The target is a putative family C48 cysteine protease from Phytophthora infestans, the potato late blight pathogen. The sequence used here may represent just one domain of it.

Target sequence: MKSLWGLQDTCLNAVLCCTWLNSTVKPACWPYTPLVGFGFDLTYNNLFCFQDSAWLNDNAMRAFAVCLARYKNNCTVVIPPPKKAKDAKNVTQPKATKSRISTSTLDKVGESVASHQFVLLPINFGGTHWGCLVVDRDTNVIKMYDSMGGKRNKKRLQKMAEEIRTGPLRDDSYEALEVTEPMQTDSDSCGVFVCRFFWTCVSSESPSDVSPAGITKLRWEMLHAVMKLRPR

Starting design, an 83-residue helical minibinder: GPPTPFEEFVEDMEEILELYDQIVKLLWEFDDRFPGDKDLERIVEKFLDALDRFAKGKVKPKEHIKELKEIKREIQEQLAKKS

Here is the predicted structure of the unmutated complex.
């Protein structure tokens, strides 16, 4: 029974280890082979984070959100978080009590609601935790979700939602809504809970099992959804 | 034109990953419907052995694909037999 719960990691390790033992193929090429069709730079290396207990990276989460838009609800768009390293030099923005969301991201939200009901915003808290915002144009609601429920991150999400509500969406009567369930019981699955939350928002057919076993199964399903989307 | 050796390797790895998805889902169904089944236990051991040999480079990708297809067929046969 429990031996089945480790099969996914064993499968992924077999594929990874094989690339090092197959000397006739350039090893540095395999995990960095691109998957096309997503509209951004995605490689098989990005997908290794679907292993159990690994933290999802921004590219894996973005790829899954593209799958939701393609296969579940085509009125959906994801706005990825900005990349950190290059934007550290952009200091024209005042730091005291000002915007927590870049002007570029706010502009994209405004543009996106013109054509899409659902705007998905993964939010990275300090590189160590994921939460999210979901804008629903049809209900005029901005949902705020953090699977760990900490007061600091809740306050950060509230501020971000207010910036969206009073900025690009100011001409409509949007309300912010805190979603407090489900809560993760570990320290590693926040990205998976965010992606599941996105799925729940855009589709009536979404996974409900958030137990550790359910999350392990969901990681596997997300990996294969991403691989299935690529052109053949 | 025919794929290059690297393109062929990538195609084989993608097929392997697809077979893993199919096999894992079939094993989940098998375990759900027939928990503790001795044929399930035997097939899981066969699959784990195939994975180990592939990981260690003892089996080439196309040989691994052949083994995985046999494992998949065996799972499907057992599920049909036990229905």
């Amino acid at each position: 029974m429990k031996s089945l719960w480790g099969l996914q990691d064993t499968c992924l390790n077999a594929v990874l280890c094989c690339t090092w033992l197959n000397s006739t193929v350039k090893p540095a090429c395999w995990p960095y082979t691109p998957l096309v069709g997503f509209g951004f730079d995605l490689t098989y290396n990005n997908l290794f984070c679907f292993q159990d207990s690994a933290w999802l990276n921004d590219n894996a989460m973005r790829a899954f959100a593209v799958c939701l838009a393609r296969y579940k609800n085509n009125c959906t768009v994801v706005i990825p978080p900005p990349k950190k390293a290059k934007d550290a030099k952009n200091v024209t923005q005042p730091k005291a009590t000002k915007s927590r969301i870049s002007t570029s991201t706010l502009d994209k939200v405004g543009e996106s609601v013109a054509s899409h009901q659902f705007v998905l915003l993964p939010i990275n808290f300090g590189g160590t935790h994921w939460g999210c915002l979901v804008v629903d144009r049809d209900t005029n609601v901005i949902k705020m979700y953090d699977s760990m429920g900490g007061k600091r991150n809740k306050k950060r999400l509230q501020k971000m939602a207010e910036e969206i509500r009073t900025g690009p969406l100011r001409d409509d009567s949007y309300e912010a809504l805190e979603v407090t369930e489900p809560m993760q019981t570990d320290s590693d699955s926040c990205g998976v809970f965010v992606c599941r939350f996105f799925w729940t928002c855009v589709s009536s057919e979404s996974p409900s099992d958030v137990s550790p076993a359910g999350i392990t199964k969901l990681r596997w399903e997300m990996l294969h959804a991403v691989m299935k989307l690529r052109p053949r | 034109g025919p794929p290059t050796p690297f393109e062929e390797f990538v195609e084989d790895m993608e097929e392997i990953l697809e077979l893993y998805d199919q096999i894992v889902k079939l094993l989940w169904e098998f375990d759900d419907r027939f928990p503790g089944d001795k044929d399930l236990e035997r097939i899981v051991e066969k699959f784990l052995d195939a994975l180990d040999r592939f990981a260690k480079g003892k089996v080439k990708p196309k040989e691994h694909i052949k083994e995985l297809k046999e494992i998949k067929r065996e799972i499907q046969e057992q599920l049909a037999k036990k229905s």

The site is a largely hydrophobic surface formed by target helices carrying L7, C11, A14 and V15, and W220, H224 and M227, with a loop around W30 to one side. All structures and outcomes here are computed rather than measured, with each effect inferred by comparing predicted interfaces.

Each mutant is built on the current lead and compared with it. Substitutions are always in the binder, and the residues they touch belong to the target.

Hypothetically, would K38P make binding worse or better? The binder's K38, on helix 2, has no lasting contact with the target.

Prediction: better, and this mutant becomes the current lead. P38 stays clear of the target too, so contacts do not explain the gain. Proline may steady the start of the helix.

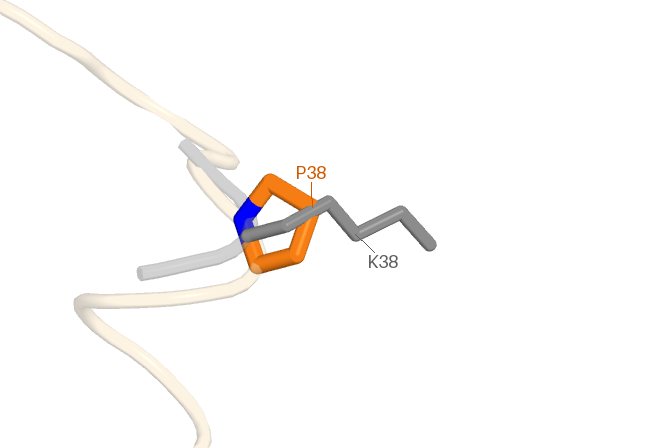
K38P, with no target residue near enough to draw; close-ups show old side chains in gray, new ones in orange and target residues in blue. Here and below, any dashes link polar atoms that lie close in one sampled model; the text follows the consensus of the predictions, so the two can differ.

What would you expect F54Y to do to binding? F54, on helix 2, rests against the target's A14 and C18.

Prediction: probably weaken it, so F54 stays. Tyrosine keeps C18 but loses A14, perhaps because its hydroxyl is a poor match for this nonpolar patch.

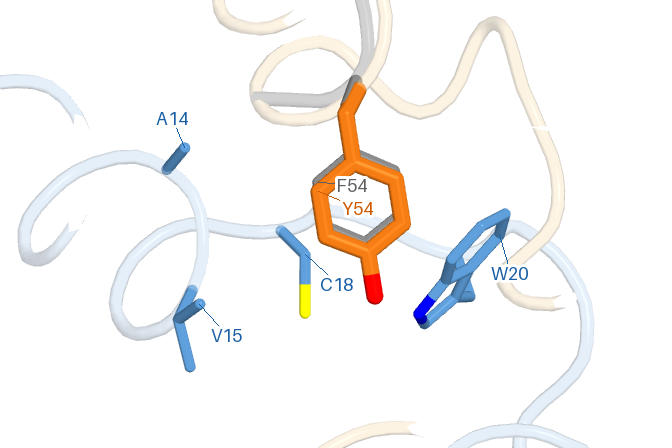
F54Y beside target A14, V15, C18 and W20.

Is W28L+E41N+V44S an improvement or a regression? W28, on helix 1, lies against the target's Q8, K217 and W220, while on helix 2, E41 touches M1 and V44 touches S3.

Prediction: a large regression, with no reliable placement of the binder. Losing the broad tryptophan ring is a plausible cause, but the other substitutions could also contribute.

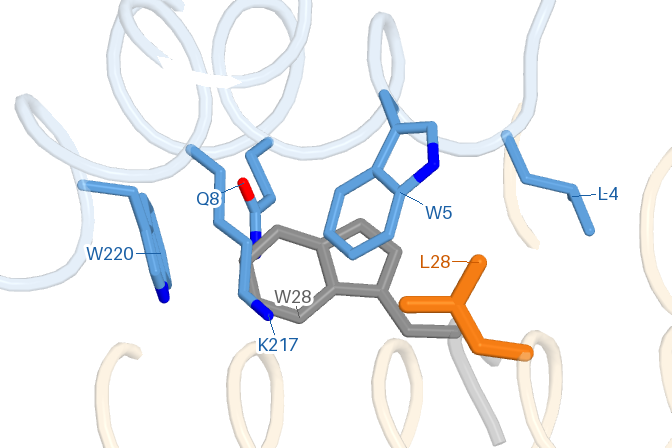
W28L with target L4, W5, Q8, K217 and W220.

Does F6E+D21N make this a weaker binder? On helix 1, F6 meets the target's C29 and W30, and D21 touches H224 and hydrogen-bonds to W220.

Prediction: no, a stronger one, and both substitutions carry forward. E6 now touches P27, while N21 keeps H224 but loses the hydrogen bond. The binder's F9 also picks up K26, and its V10 trades T33 for Y44. These shifts offer no clear explanation, and neither substitution can be credited alone.

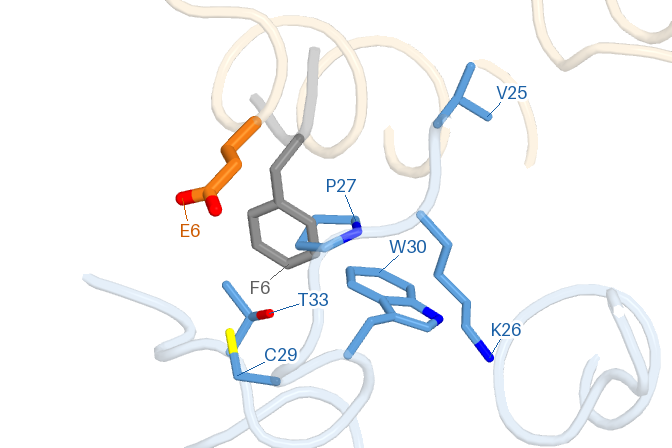
F6E near target V25, K26, P27, C29, W30 and T33.

Would I16T+Y20S+D31E make binding worse or better? Along helix 1, I16 grazes the target's V15, Y20 spans C11, V15 and W220, and D31 touches L4 and hydrogen-bonds to the M1 backbone.

Prediction: much worse, so the lead stands. T16 settles against V15, but S20 reaches only C11, and E31 keeps L4 without the hydrogen bond. Serine probably leaves a gap where the ring bridged two target helices, though its share of the loss is unknown.

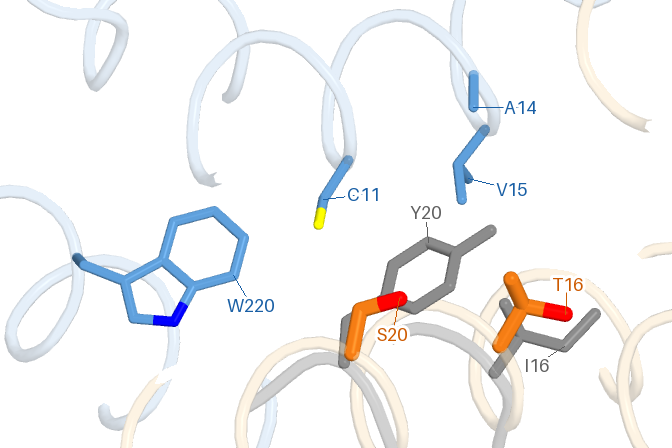
Y20S and I16T with target C11, A14, V15 and W220.

What should V24L+F54L do to binding? V24, on helix 1, contacts the target's L7 and W220, and F54 currently contacts A14, V15 and W20.

Prediction: probably strengthen it, making this the current lead. L24 adds Q8 and C11 to valine's partners, while L54 keeps only A14. The binder's E18 and N21 also gain hydrogen bonds to H224. The longer side chain at 24 may fill its pocket better, although the substitutions are only tested together.

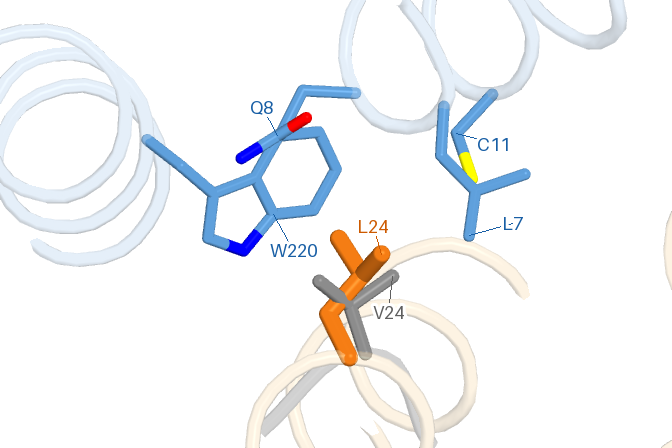
V24L among target L7, Q8, C11 and W220.

In terms of binding, is V10L+K46E+K60S a step forward or back? V10, on helix 1, touches the target's Y44. K46, on helix 2, has no regular partner, and K60, in a loop, leans on the target's W20.

Prediction: a step forward, and all three join the lead. L10 reaches W30 and T33 as well as Y44, while E46 and S60 make no lasting contact. The binder's E6 also forms a salt bridge with K26. Leucine's wider reach is a likely contributor, but the change in charge could matter too.

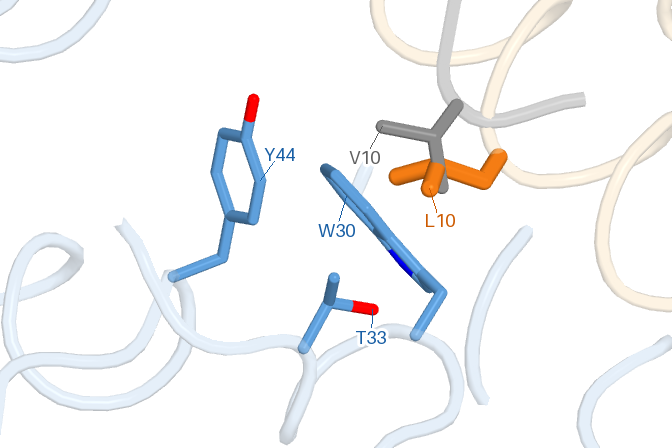
V10L with target W30, T33 and Y44.

Does Y20S+W28Y+P61G weaken binding? Y20 bridges the target's C11, V15 and W220, W28 lies on Q8 and K217, and P61, on helix 3, brushes C18.

Prediction: yes, greatly, so the lead is unchanged. S20 retains only W220, and G61 just skims N22. Y28 hydrogen-bonds to Q8 and gains L4 but loses K217. The new hydrogen bond apparently cannot offset the lost packing, and glycine may also loosen the helix.

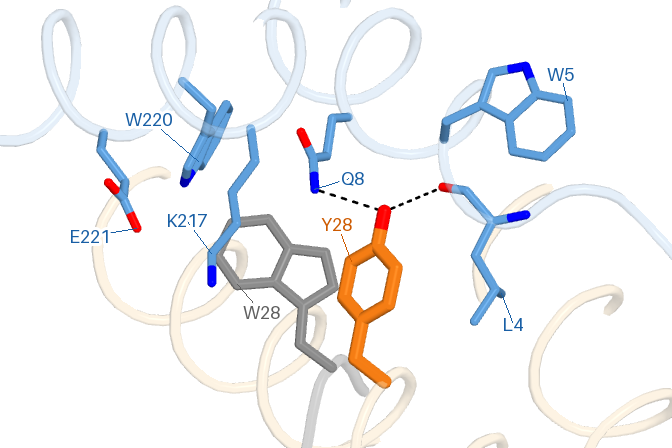
W28Y with target L4, W5, Q8, K217, W220 and E221.

Hypothetically, would L17I+L24E+L54N hurt binding or help it? L17, on helix 1, touches the target's V15, W30 and M227. L24 sits among L7, Q8, C11 and W220, and L54 meets A14 and C18.

Prediction: hurt it badly, and none is kept. The binder shifts, and I17 trades W30 for W220 and H224. E24 hydrogen-bonds to Q8 but gives up its other partners, while N54 hydrogen-bonds to the A14 backbone. Polar groups are costly to bury, and here they probably repay less than the leucines provided.

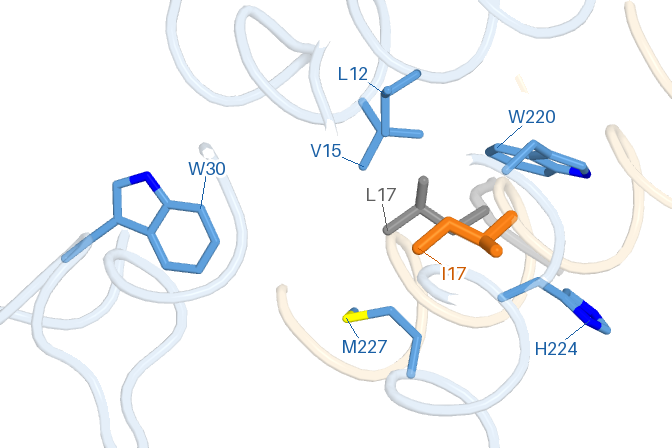
L17I amid target L12, V15, W30, W220, H224 and M227.

What would you expect from M13W+E14M+Y20A? On helix 1, M13 contacts the target's C18 and W30, E14 hydrogen-bonds to Y44, and Y20 covers C11, V15 and W220.

Prediction: probably far weaker binding, leaving the lead in place. W13 touches V15, W20, W30, Y44 and M227 and hydrogen-bonds to the V15 backbone. However, M14 swaps Y44 for M227, A20 keeps only W220, and the binder moves. Added bulk at one position does not seem to replace what is lost at the others.

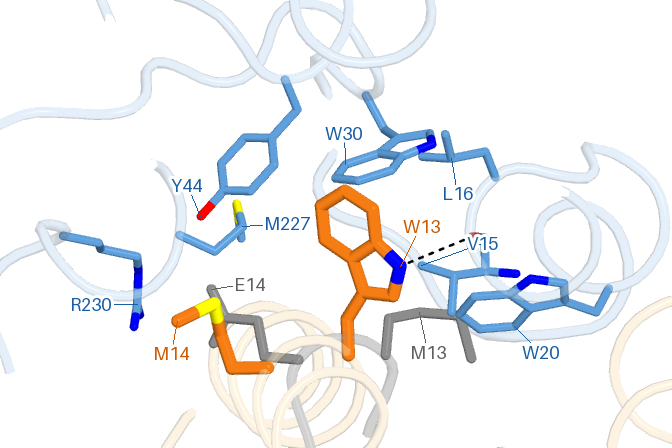
M13W and E14M with target V15, L16, W20, W30, Y44, M227 and R230.

Is D31Y+E46K an improvement or a regression? D31 touches the target's M1 and L4, while E46 has no persistent contact.

Prediction: a large regression, so both are dropped. Y31 keeps only L4, and K46 still finds no partner. Both substitutions make the binder less negative, which could matter, but the local contacts explain little.

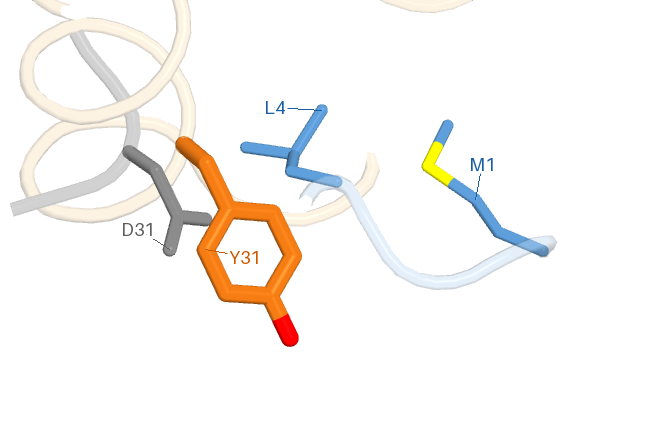
D31Y beside target M1 and L4.

Does D31W alone make this a weaker binder? It replaces the same aspartate, next to the target's M1 and L4.

Prediction: yes, far weaker, and D31 stays. Tryptophan still touches both residues, though the binder's distant E6 loses its salt bridge to K26. Since mutants containing glutamate or tyrosine here also fare poorly, position 31 may need a short side chain as well as, or instead of, a negative charge.

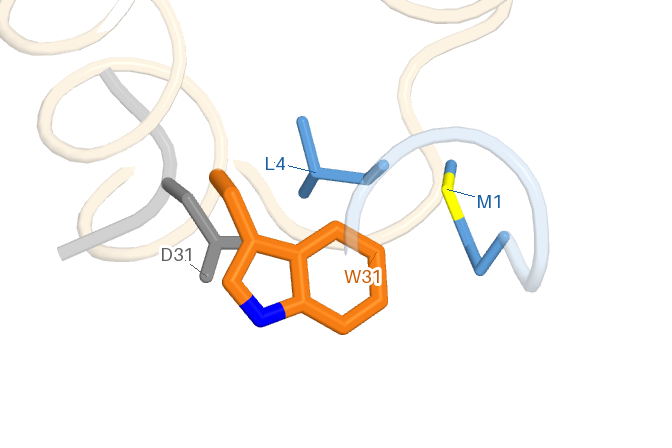
D31W beside target M1 and L4.

Would M13S+Y20W+N21M make binding worse or better? M13 rests on the target's C18 and W30, Y20 on C11, V15 and W220, and N21 now hydrogen-bonds to W220 and H224.

Prediction: much worse, with no trustworthy binding arrangement, so the lead holds. Serine removes nonpolar surface, tryptophan may crowd the site, and methionine cannot reproduce asparagine's hydrogen bonds. Any of these could be responsible.

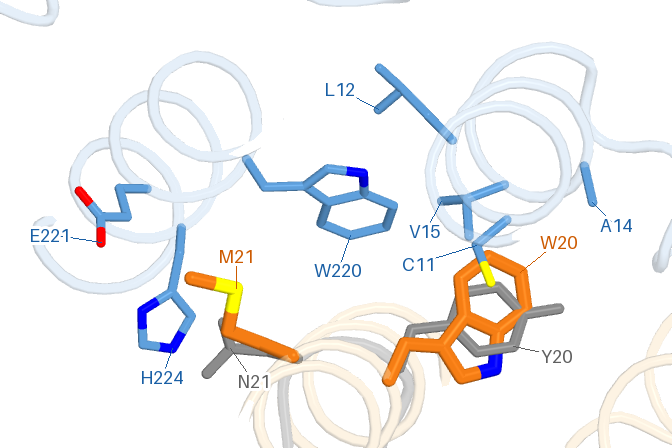
Y20W and N21M with target C11, L12, A14, V15, W220, E221 and H224.

What should E18I do to binding? E18, on helix 1, hydrogen-bonds to the target's H224 and forms a salt bridge with K228.

Prediction: probably weaken it sharply, so E18 remains. Isoleucine makes no lasting contact with the target. As the only substitution, it suggests that this spot needs a polar partner, which a hydrocarbon side chain cannot supply.

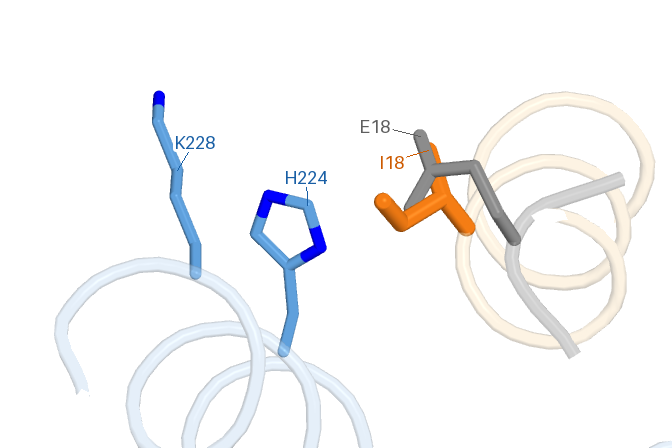
E18I near target H224 and K228.

Is M13S+Y20V+L51F a step forward or back? M13 meets the target's C18 and W30, Y20 meets C11, V15 and W220, and L51, on helix 2, lies along T10, C11 and A14.

Prediction: a step back, and it is not adopted. The binder shifts, S13 merely brushes T19 and R230, and F51 loses T10. V20 retains tyrosine's partners, which may be why this loss is milder than in the other mutants at position 20.

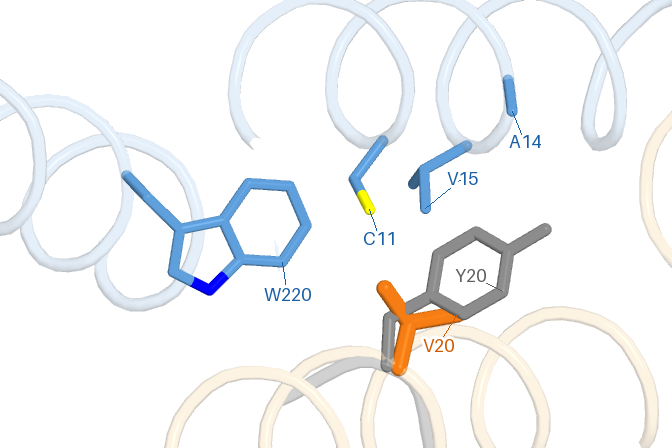
Y20V with target C11, A14, V15 and W220.

Does N21D+A55G weaken binding? N21 hydrogen-bonds to the target's W220 and H224, and A55, on helix 2, nestles against A14 and C17.

Prediction: yes, greatly, so neither is kept. D21 still touches both partners but hydrogen-bonds only to W220, and G55 makes only glancing contacts. The missing bond, the missing methyl group and glycine's poor helix propensity could each play a part.

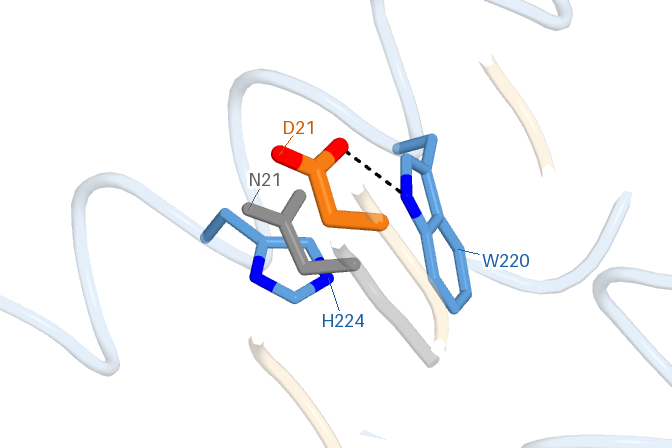
N21D with target W220 and H224.

The best design overall carries F6E+V10L+D21N+V24L+K38P+K46E+F54L+K60S. It is predicted to bind far better than the starting design, with a confidently modelled interface.

Final sequence: GPPTPEEEFLEDMEEILELYNQILKLLWEFDDRFPGDPDLERIVEEFLDALDRLAKGKVSPKEHIKELKEIKREIQEQLAKKS

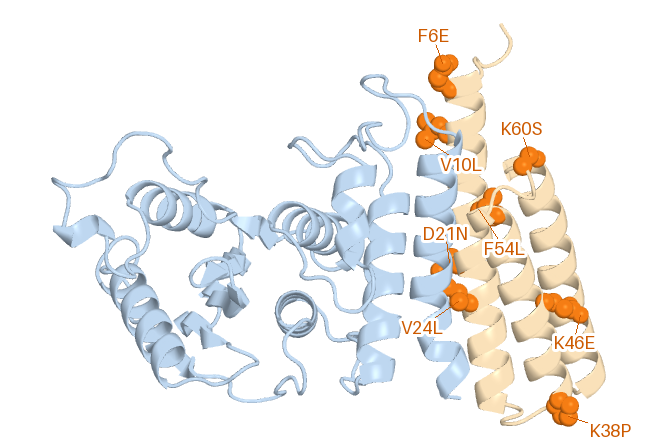
The final complex, with the target in pale blue, the binder in pale orange and side chains that differ from the start as orange spheres.

For this target, the predictions favor a broad hydrophobic face with well-placed polar groups along its edge. On binder helix 1, F9, L10, M13 and L17 gather around the target's W30, Y20 and L24 bridge C11 and W220, and W28 covers Q8 and K217. On helix 2, F47, L51, L54 and A55 supply nonpolar packing along the target helix from L7 to C18.

At the edge, the predictions favor glutamate at binder position 18, facing H224 and K228, and a small aspartate at 31. These are the clearest preferences at the interface, along with avoiding tyrosine at 54, because each comes from a single substitution. The binder's N21, E14 and E6 add polar links to W220 and H224, to Y44 and to K26, respectively, and proline is favored at 38, away from the target.

The combined mutants also argue, less directly, against shrinking binder positions 13, 20, 28 or 55, or putting polar side chains at 24 and 54. In these models, a new hydrogen bond or a bigger ring is a poor trade when it comes with the loss of existing packing.